# Nanobody replacements against a plant ferroxidase

A tryptophan stands out among the leucines and valines of the binding site on this ferroxidase from a flowering plant. The binder is a nanobody, a single antibody domain with three binding loops, CDR1 to CDR3.

Target sequence: MFPTFPLTLQNQVLTLRLGELGTYVVNKQAPNRQIWLSSPVSGPSRFDWDAPTNCWIYRRTGANLVELLEKEIGELCGTPVELS

Starting nanobody: QVQLVESGGGSVQAGGSLRLSCAASGSTSSIFSYGWFRQAPGKEREGVAALLPFFGSTYYANSVKGRFTVSLDNAKNTVYLQMNSLKPEDTALYYCAATLTFALHPLVPEEYQYWGQGTQVTVSA

A model of the two together, with the target as the first chain:
Amino acid sequence: MFPTFPLTLQNQVLTLRLGELGTYVVNKQAPNRQIWLSSPVSGPSRFDWDAPTNCWIYRRTGANLVELLEKEIGELCGTPVELS
Amino acid sequence: QVQLVESGGGSVQAGGSLRLSCAASGSTSSIFSYGWFRQAPGKEREGVAALLPFFGSTYYANSVKGRFTVSLDNAKNTVYLQMNSLKPEDTALYYCAATLTFALHPLVPEEYQYWGQGTQVTVSA
Repeated sequence: MFPTFPLTLQNQVLTLRLGELGTYVVNKQAPNRQIWLSSPVSGPSRFDWDAPTNCWIYRRTGANLVELLEKEIGELCGTPVELS
Repeated sequence: QVQLVESGGGSVQAGGSLRLSCAASGSTSSIFSYGWFRQAPGKEREGVAALLPFFGSTYYANSVKGRFTVSLDNAKNTVYLQMNSLKPEDTALYYCAATLTFALHPLVPEEYQYWGQGTQVTVSA
């Protein structure tokens, strides 16, 4: 059973609410082709579009945005989460 | 509320191509993920491809990588699945799906809230 969490998508902003565990806010910065993440776990970070892999890459680690969310949300919920 | 209507299915010989379309209507600006799924007789429904509109990222099952391409026309709210180099093993009923909730596993059918009726793809040897 995979967790289902409320989210909103409005004006290039995705908000994911995990209740008492915190709130993720993901902002598209279209002019720079960046996504800015506000994480209740890791704080702010920036992801750049990586055309060869068609994903958003966290430059520090090379991880894509979805992989980072999988890791952090899995830790917060205490349940392993697997993407692809 | 989201409604999904697939089209473009049919019969083709191995090595051929087909392009599936999925027209979405309703709360389409709130869609987190579109998915293409397929179900062959006697098998479980399996993920084929997915596209996350907000991120622009795409995902593919290993069995279709390099042969299938998912894309989205935002202006028409229509998702496409371009299927090239088709094999008899690709024969299945193909479904379009969408979810408004956060999907950590975009190729897992249980993550999806809304489903089309399906379109048949038959690939003959």

All structures and effects described here come from computer prediction, and none is measured. Residues are numbered sequentially along each chain, not by an antibody convention.

At the start, the binder's F32 in CDR1 rests on target L7 and L14. In CDR2, F54 lies across the target's strands, while F55 sits beside the tryptophan, W56. CDR3 places F102 against target L7, L16 and I73, and L104 and H105 near the target's termini. Each step modifies the parent sequence, the best design up to that point, and is compared with it.

## Step 1: T101→I

The binder's T101, in CDR3, rests against target T4. The replacement leaves predicted stability essentially unchanged, and the parent sequence stays. Isoleucine touches the same T4, so exchanging a hydroxyl for more hydrocarbon appears to add little here.

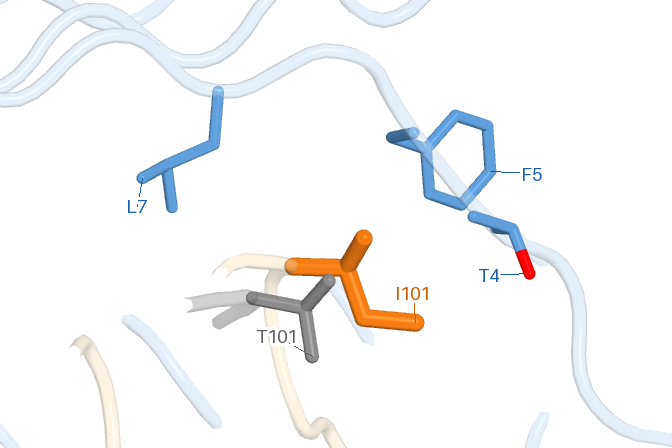
T101→I near target T4, F5 and L7, with the old side chain gray, the new one orange and target residues blue. The close-ups each come from a single predicted structure, whose polar contacts are dashed; the text counts only contacts that most of the models share.

## Step 2: Y59→V

Y59, in the binder's CDR2, only grazes target V66. Valine is predicted to stabilize the complex greatly, and this variant becomes the parent sequence.

V59 lies against the target's C-terminal E82, L83 and S84. Elsewhere on the binder, L52 meets L83, S57 hydrogen-bonds to the L83 backbone, and H105 trades its packing on E82 for a hydrogen bond to the P80 backbone. Such scattered changes suggest that the gain comes from the nanobody resettling against the target's tail, more than from valine's own chemistry.

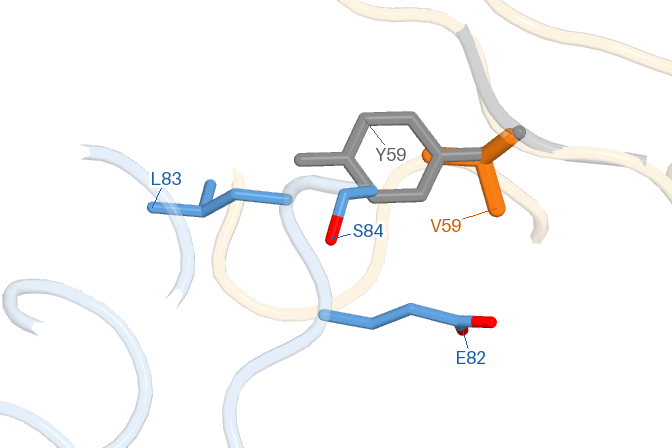
Y59→V beside target E82, L83 and S84, with the old binder laid onto the new pose.

## Step 3: L52→S

The binder's L52, in CDR2, leans on target L83. With serine, the complex is predicted to be destabilized, so leucine is kept. S52 has no persistent partner and is probably too short and polar to cover a leucine side chain.

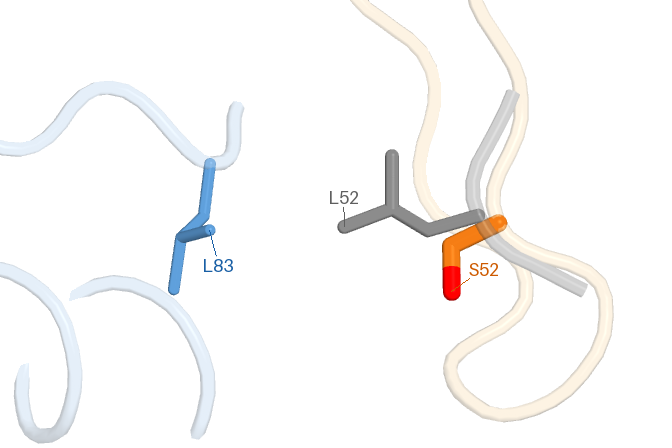
L52→S next to target L83.

## Step 4: I31→F/F54→E

On the binder, I31 in CDR1 brushes target L9. F54 contacts target L9, Q12, V13, L14, V26 and K28, and its backbone hydrogen-bonds to K28. The pair is predicted to destabilize the complex severely and is dropped.

No reliable binding arrangement emerges. Burying a glutamate on a largely nonpolar patch is a plausible cause, even with K28 nearby, but the bulkier residue at 31 may contribute.

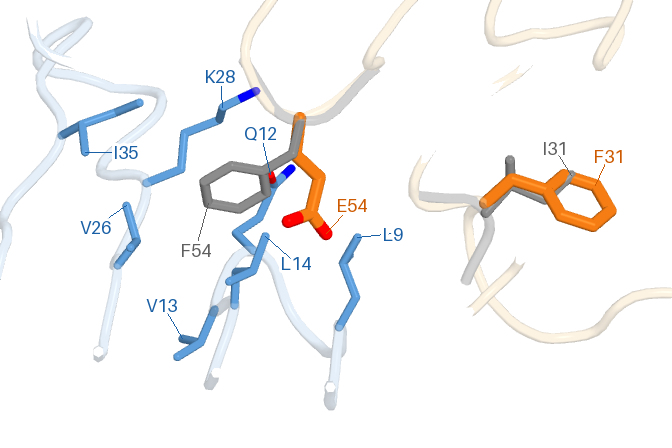
I31→F/F54→E laid onto the earlier pose, with target L9, Q12, V13, L14, V26, K28 and I35.

## Step 5: S29→M/F55→A

The binder's S29, in CDR1, makes marginal contact with target L9. F55 now nestles between target strand residue L14 and helix residues L65, V66 and L69, with a hydrogen bond from its backbone to W56. A large destabilization is predicted, and neither replacement is retained.

The variant cannot be placed on the target with confidence. Alanine would leave a hydrophobic pocket mostly empty, which is the likelier explanation, although methionine's effect is not separated.

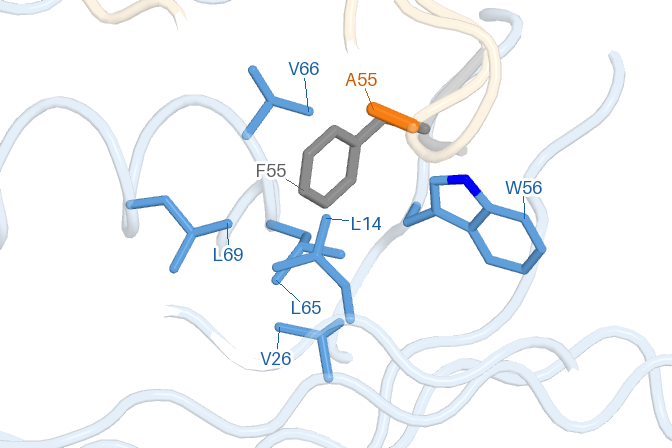
F55→A laid onto the earlier pose, among target L14, V26, W56, L65, V66 and L69.

## Step 6: F54→W/T58→D

Both positions are in CDR2, where F54 covers the target patch around L14 and V26, and T58 scarcely reaches target S84. Together the replacements are predicted to destabilize the complex, leaving the parent sequence in place.

W54 keeps the backbone bond to K28 but loses V13, while D58 stays peripheral. The binder's F55 slips off L65 and V66, and new contacts from L104 to target F5 and from H105 to target T79 evidently do not compensate. The larger ring may displace its neighbor, though the added charge could also matter.

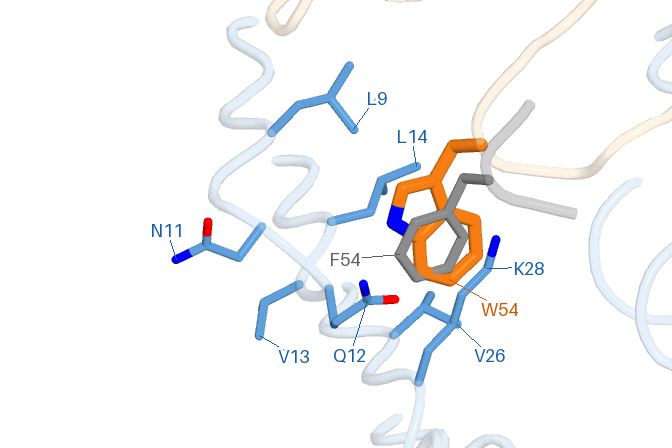
F54→W with target L9, N11, Q12, V13, L14, V26 and K28.

## Step 7: P106→V

P106, in the binder's CDR3, sits against target E82. Valine is predicted to stabilize the complex and is carried forward.

V106 forms a backbone-to-backbone hydrogen bond with E82 and packs against L83, which the binder's F32 now also reaches. The S57 bond to L83 disappears, as do the contacts of V59 with E82 and L104 with V81. Proline has no backbone NH to donate, so replacing it plausibly lets CDR3 pair with the target's tail like a short strand.

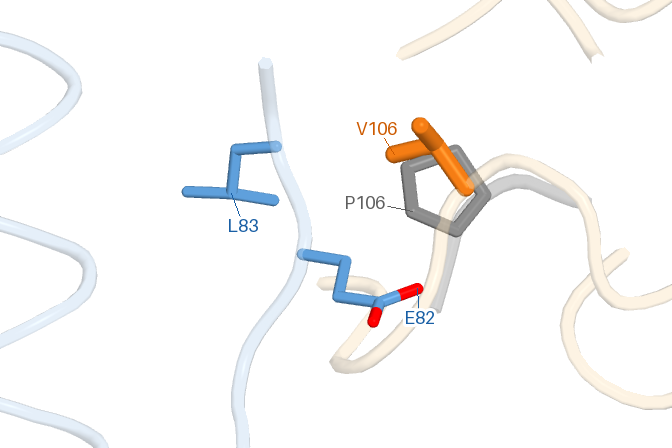
P106→V alongside target E82 and L83.

## Step 8: S57→Y

The binder's S57, in CDR2, now only skims target V66 and L83. The prediction is that tyrosine destabilizes the complex, so serine remains.

Y57 contacts target C55, W56 and V66 and hydrogen-bonds to the V66 backbone, but the binder's F55 loses V66. The new ring seems to compete with a well-seated neighbor, showing how added contacts can come at a net cost.

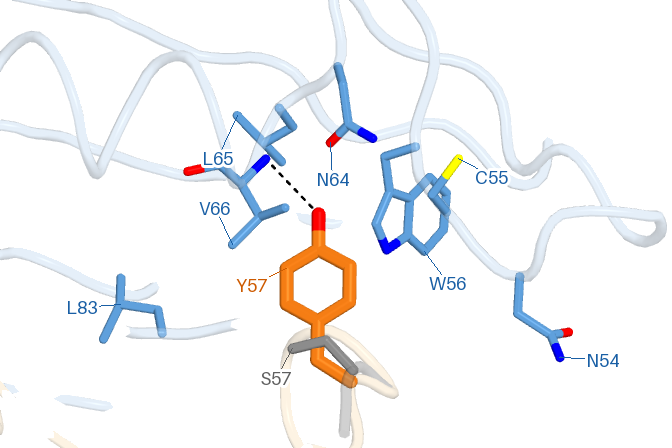
S57→Y near target N54, C55, W56, N64, L65, V66 and L83.

## Step 9: F32→L

The binder's F32 bridges target L7, L14 and L83. Leucine is predicted to destabilize the complex and is not adopted.

L32 keeps L7 and picks up L9 but gives up L14 and L83, while the binder's F54 loses V13. Hydrophobicity alone seems insufficient, as the ring's reach is probably needed to span the target's strands and tail.

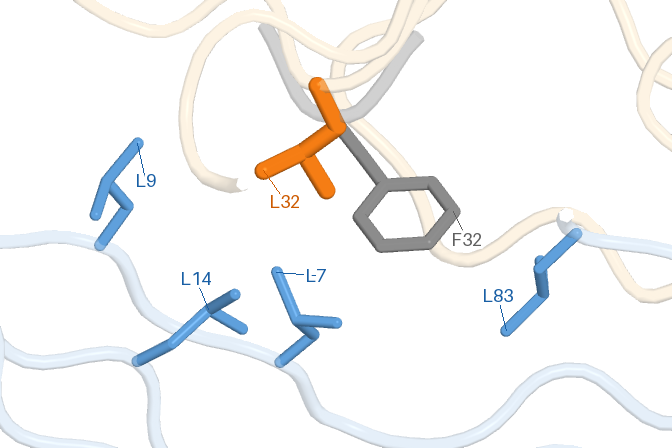
F32→L among target L7, L9, L14 and L83.

## Step 10: S29→N/I31→L

In CDR1, S29 and I31 each touch target L9 only lightly. This pair is predicted to destabilize the complex sharply, and the parent sequence stands.

Neither new residue holds a consistent target contact. Losing such faint contacts does not explain so large an effect. A change in loop shape is possible but unproven.

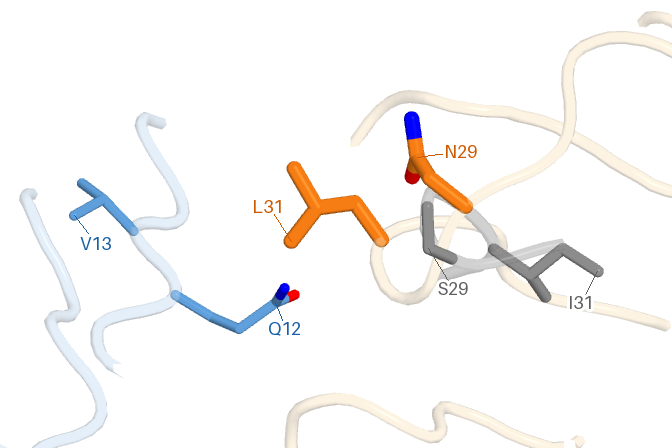
S29→N/I31→L with target Q12 and V13.

## Step 11: E110→I

E110, in the binder's CDR3, lies against target F2. Predicted stability is about the same with isoleucine, and glutamate stays. I110 also contacts F2, suggesting that this spot accepts charged and nonpolar side chains alike.

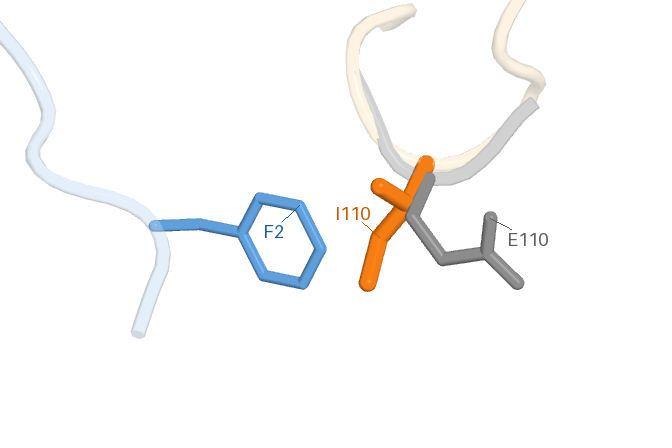
E110→I beside target F2.

## Step 12: L104→H

The binder's L104 now touches target P3 and shares a backbone-to-backbone hydrogen bond with E82. Histidine is predicted neither to stabilize nor to destabilize the complex appreciably, so it is not kept.

H104 preserves the backbone bond and exchanges P3 for F2 and F5. Its small, polar ring appears to offer about as much as leucine does.

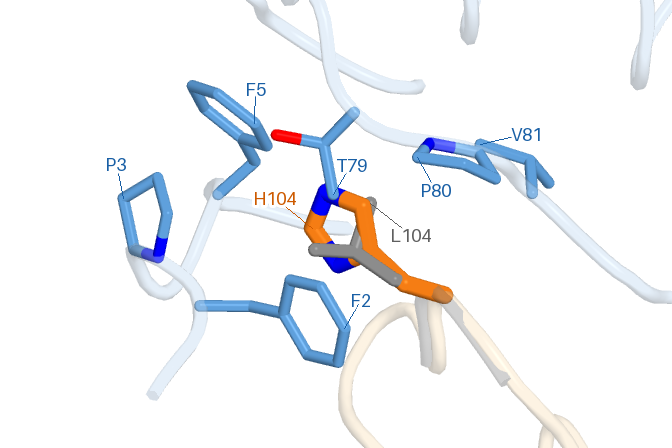
L104→H with target F2, P3, F5, T79, P80 and V81.

## Step 13: F32→N/V59→Y

The binder's F32 rests on target L7, L14 and L83, and V59 on target S84. The combination is predicted to destabilize the complex heavily and is discarded.

There is no dependable pose to inspect. A polar amide among leucines is a likely liability, consistent with step 9, but this variant cannot isolate it from the return of tyrosine at 59.

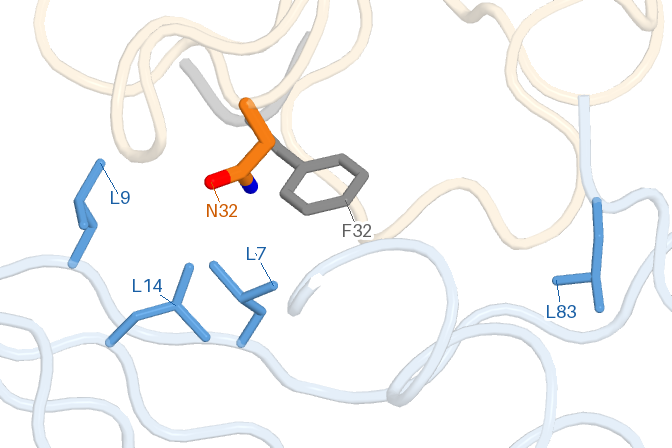
F32→N near target L7, L9, L14 and L83.

## Step 14: F55→Y/L104→H

The binder's F55 fills the pocket of target L14, L65, V66 and L69, while L104 touches target P3 and pairs with the E82 backbone. Strong destabilization is predicted, and the parent sequence is unchanged.

The binding arrangement becomes uncertain. Since L104→H alone is neutral in step 12, suspicion falls on F55→Y. Its hydroxyl may lack room or a hydrogen-bond partner in this nonpolar pocket.

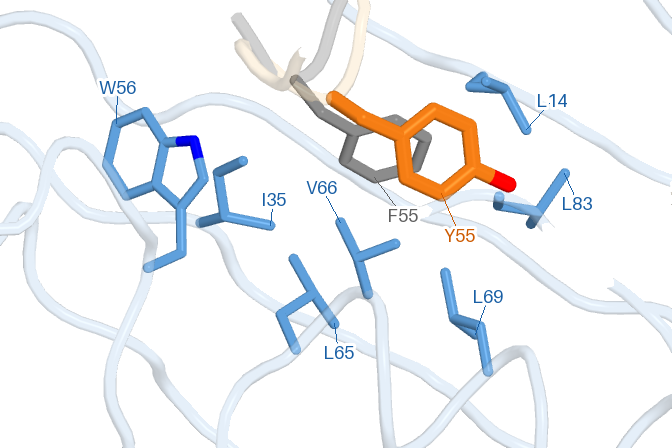
F55→Y laid onto the earlier pose, with target L14, I35, W56, L65, V66, L69 and L83.

## Step 15: V59→Y/L104→F

On the binder, V59 contacts target S84, and L104 has its P3 contact and E82 backbone bond. These replacements are predicted to stabilize the complex, and both enter the parent sequence.

F104 keeps the backbone bond and settles among target F2, F5, C77, T79 and V81, plausibly filling that space better than leucine or histidine. Y59 hydrogen-bonds to E82 and lies along L83 and S84. Neither can be credited alone. Tyrosine is the residue removed in step 2, so its value seems to depend on the pose and the surrounding sequence.

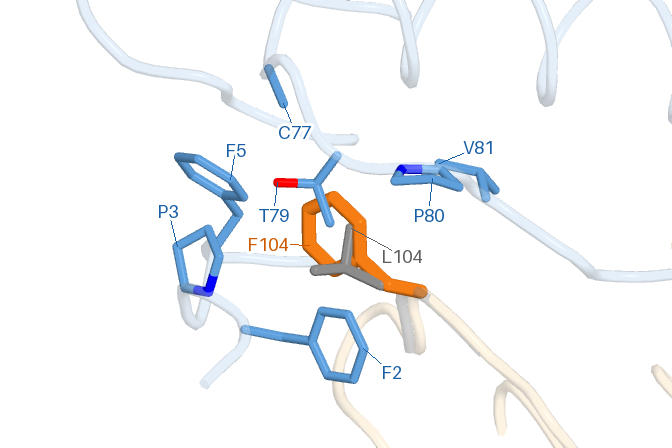
L104→F among target F2, P3, F5, C77, T79, P80 and V81.

## Step 16: G56→E/E111→Q

The binder's G56, in CDR2, hardly contacts target N54, and E111, in CDR3, rests on target F2. The complex is predicted to be stabilized, and both replacements are kept.

E56 forms salt bridges with target K28 and R33 and lies against W49, while Q111 stays on F2. The binder's H105 gains a hydrogen bond to E82, and T101 leaves T4. Charge pairing is the most apparent reason for the gain, though the two replacements are not tested separately.

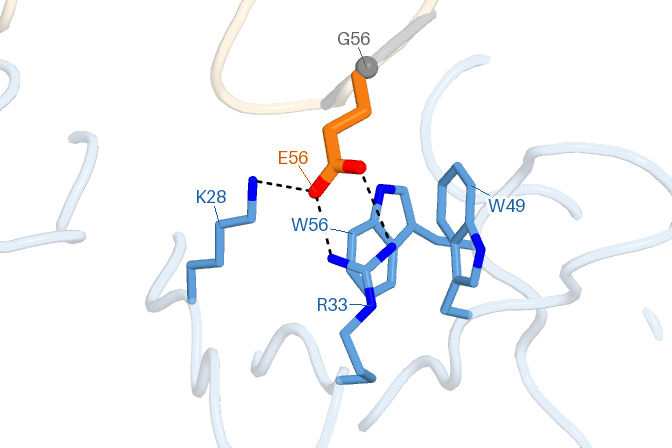
G56→E with target K28, R33, W49 and W56.

## The resulting design and what the target wants

The best design is the product of step 16, carrying G56→E/L104→F/P106→V/E111→Q, with position 59 back at tyrosine. Its interface is modelled with confidence, and the complex is predicted to be far more stable than at the start.

Final nanobody: QVQLVESGGGSVQAGGSLRLSCAASGSTSSIFSYGWFRQAPGKEREGVAALLPFFESTYYANSVKGRFTVSLDNAKNTVYLQMNSLKPEDTALYYCAATLTFAFHVLVPEQYQYWGQGTQVTVSA

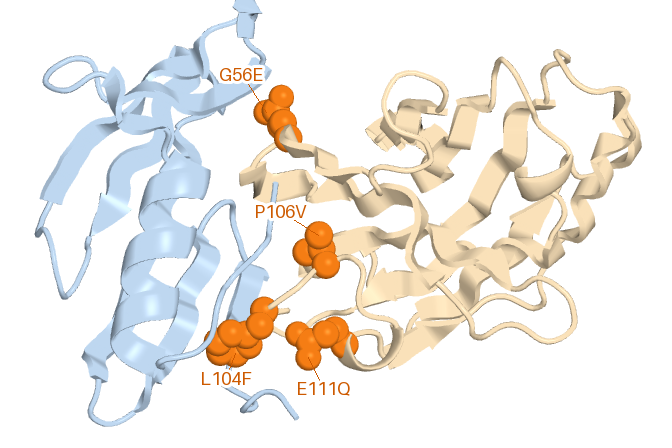
The whole final complex, with the target pale blue, the binder pale orange and side chains that differ from the start as orange spheres.

The predictions favor a core of binder phenylalanines: F32 across target L7, L14 and L83, F54 on the strands around V26, and F55 between L14 and the L65 helix. F102, never varied, covers target L7, L16, I73 and L83.

They also favor gripping the target's tail, with leucine at binder position 52 against L83 and backbone hydrogen bonds to E82 from 104 and 106, where valine outperforms proline. Phenylalanine at 104 is favored together with tyrosine at 59. Glutamate at 56, introduced with Q111, complements the target's basic K28 and R33.

The predictions disfavor smaller or polar residues at binder positions 32, 52 and 55, and a bulky ring at 57. Variants that alter 54, 29 or 31 also fare worse, though always with a second replacement present. Isoleucine at 101 or 110 brings no predicted benefit, suggesting that added hydrophobicity helps only where the target has a matching space to fill.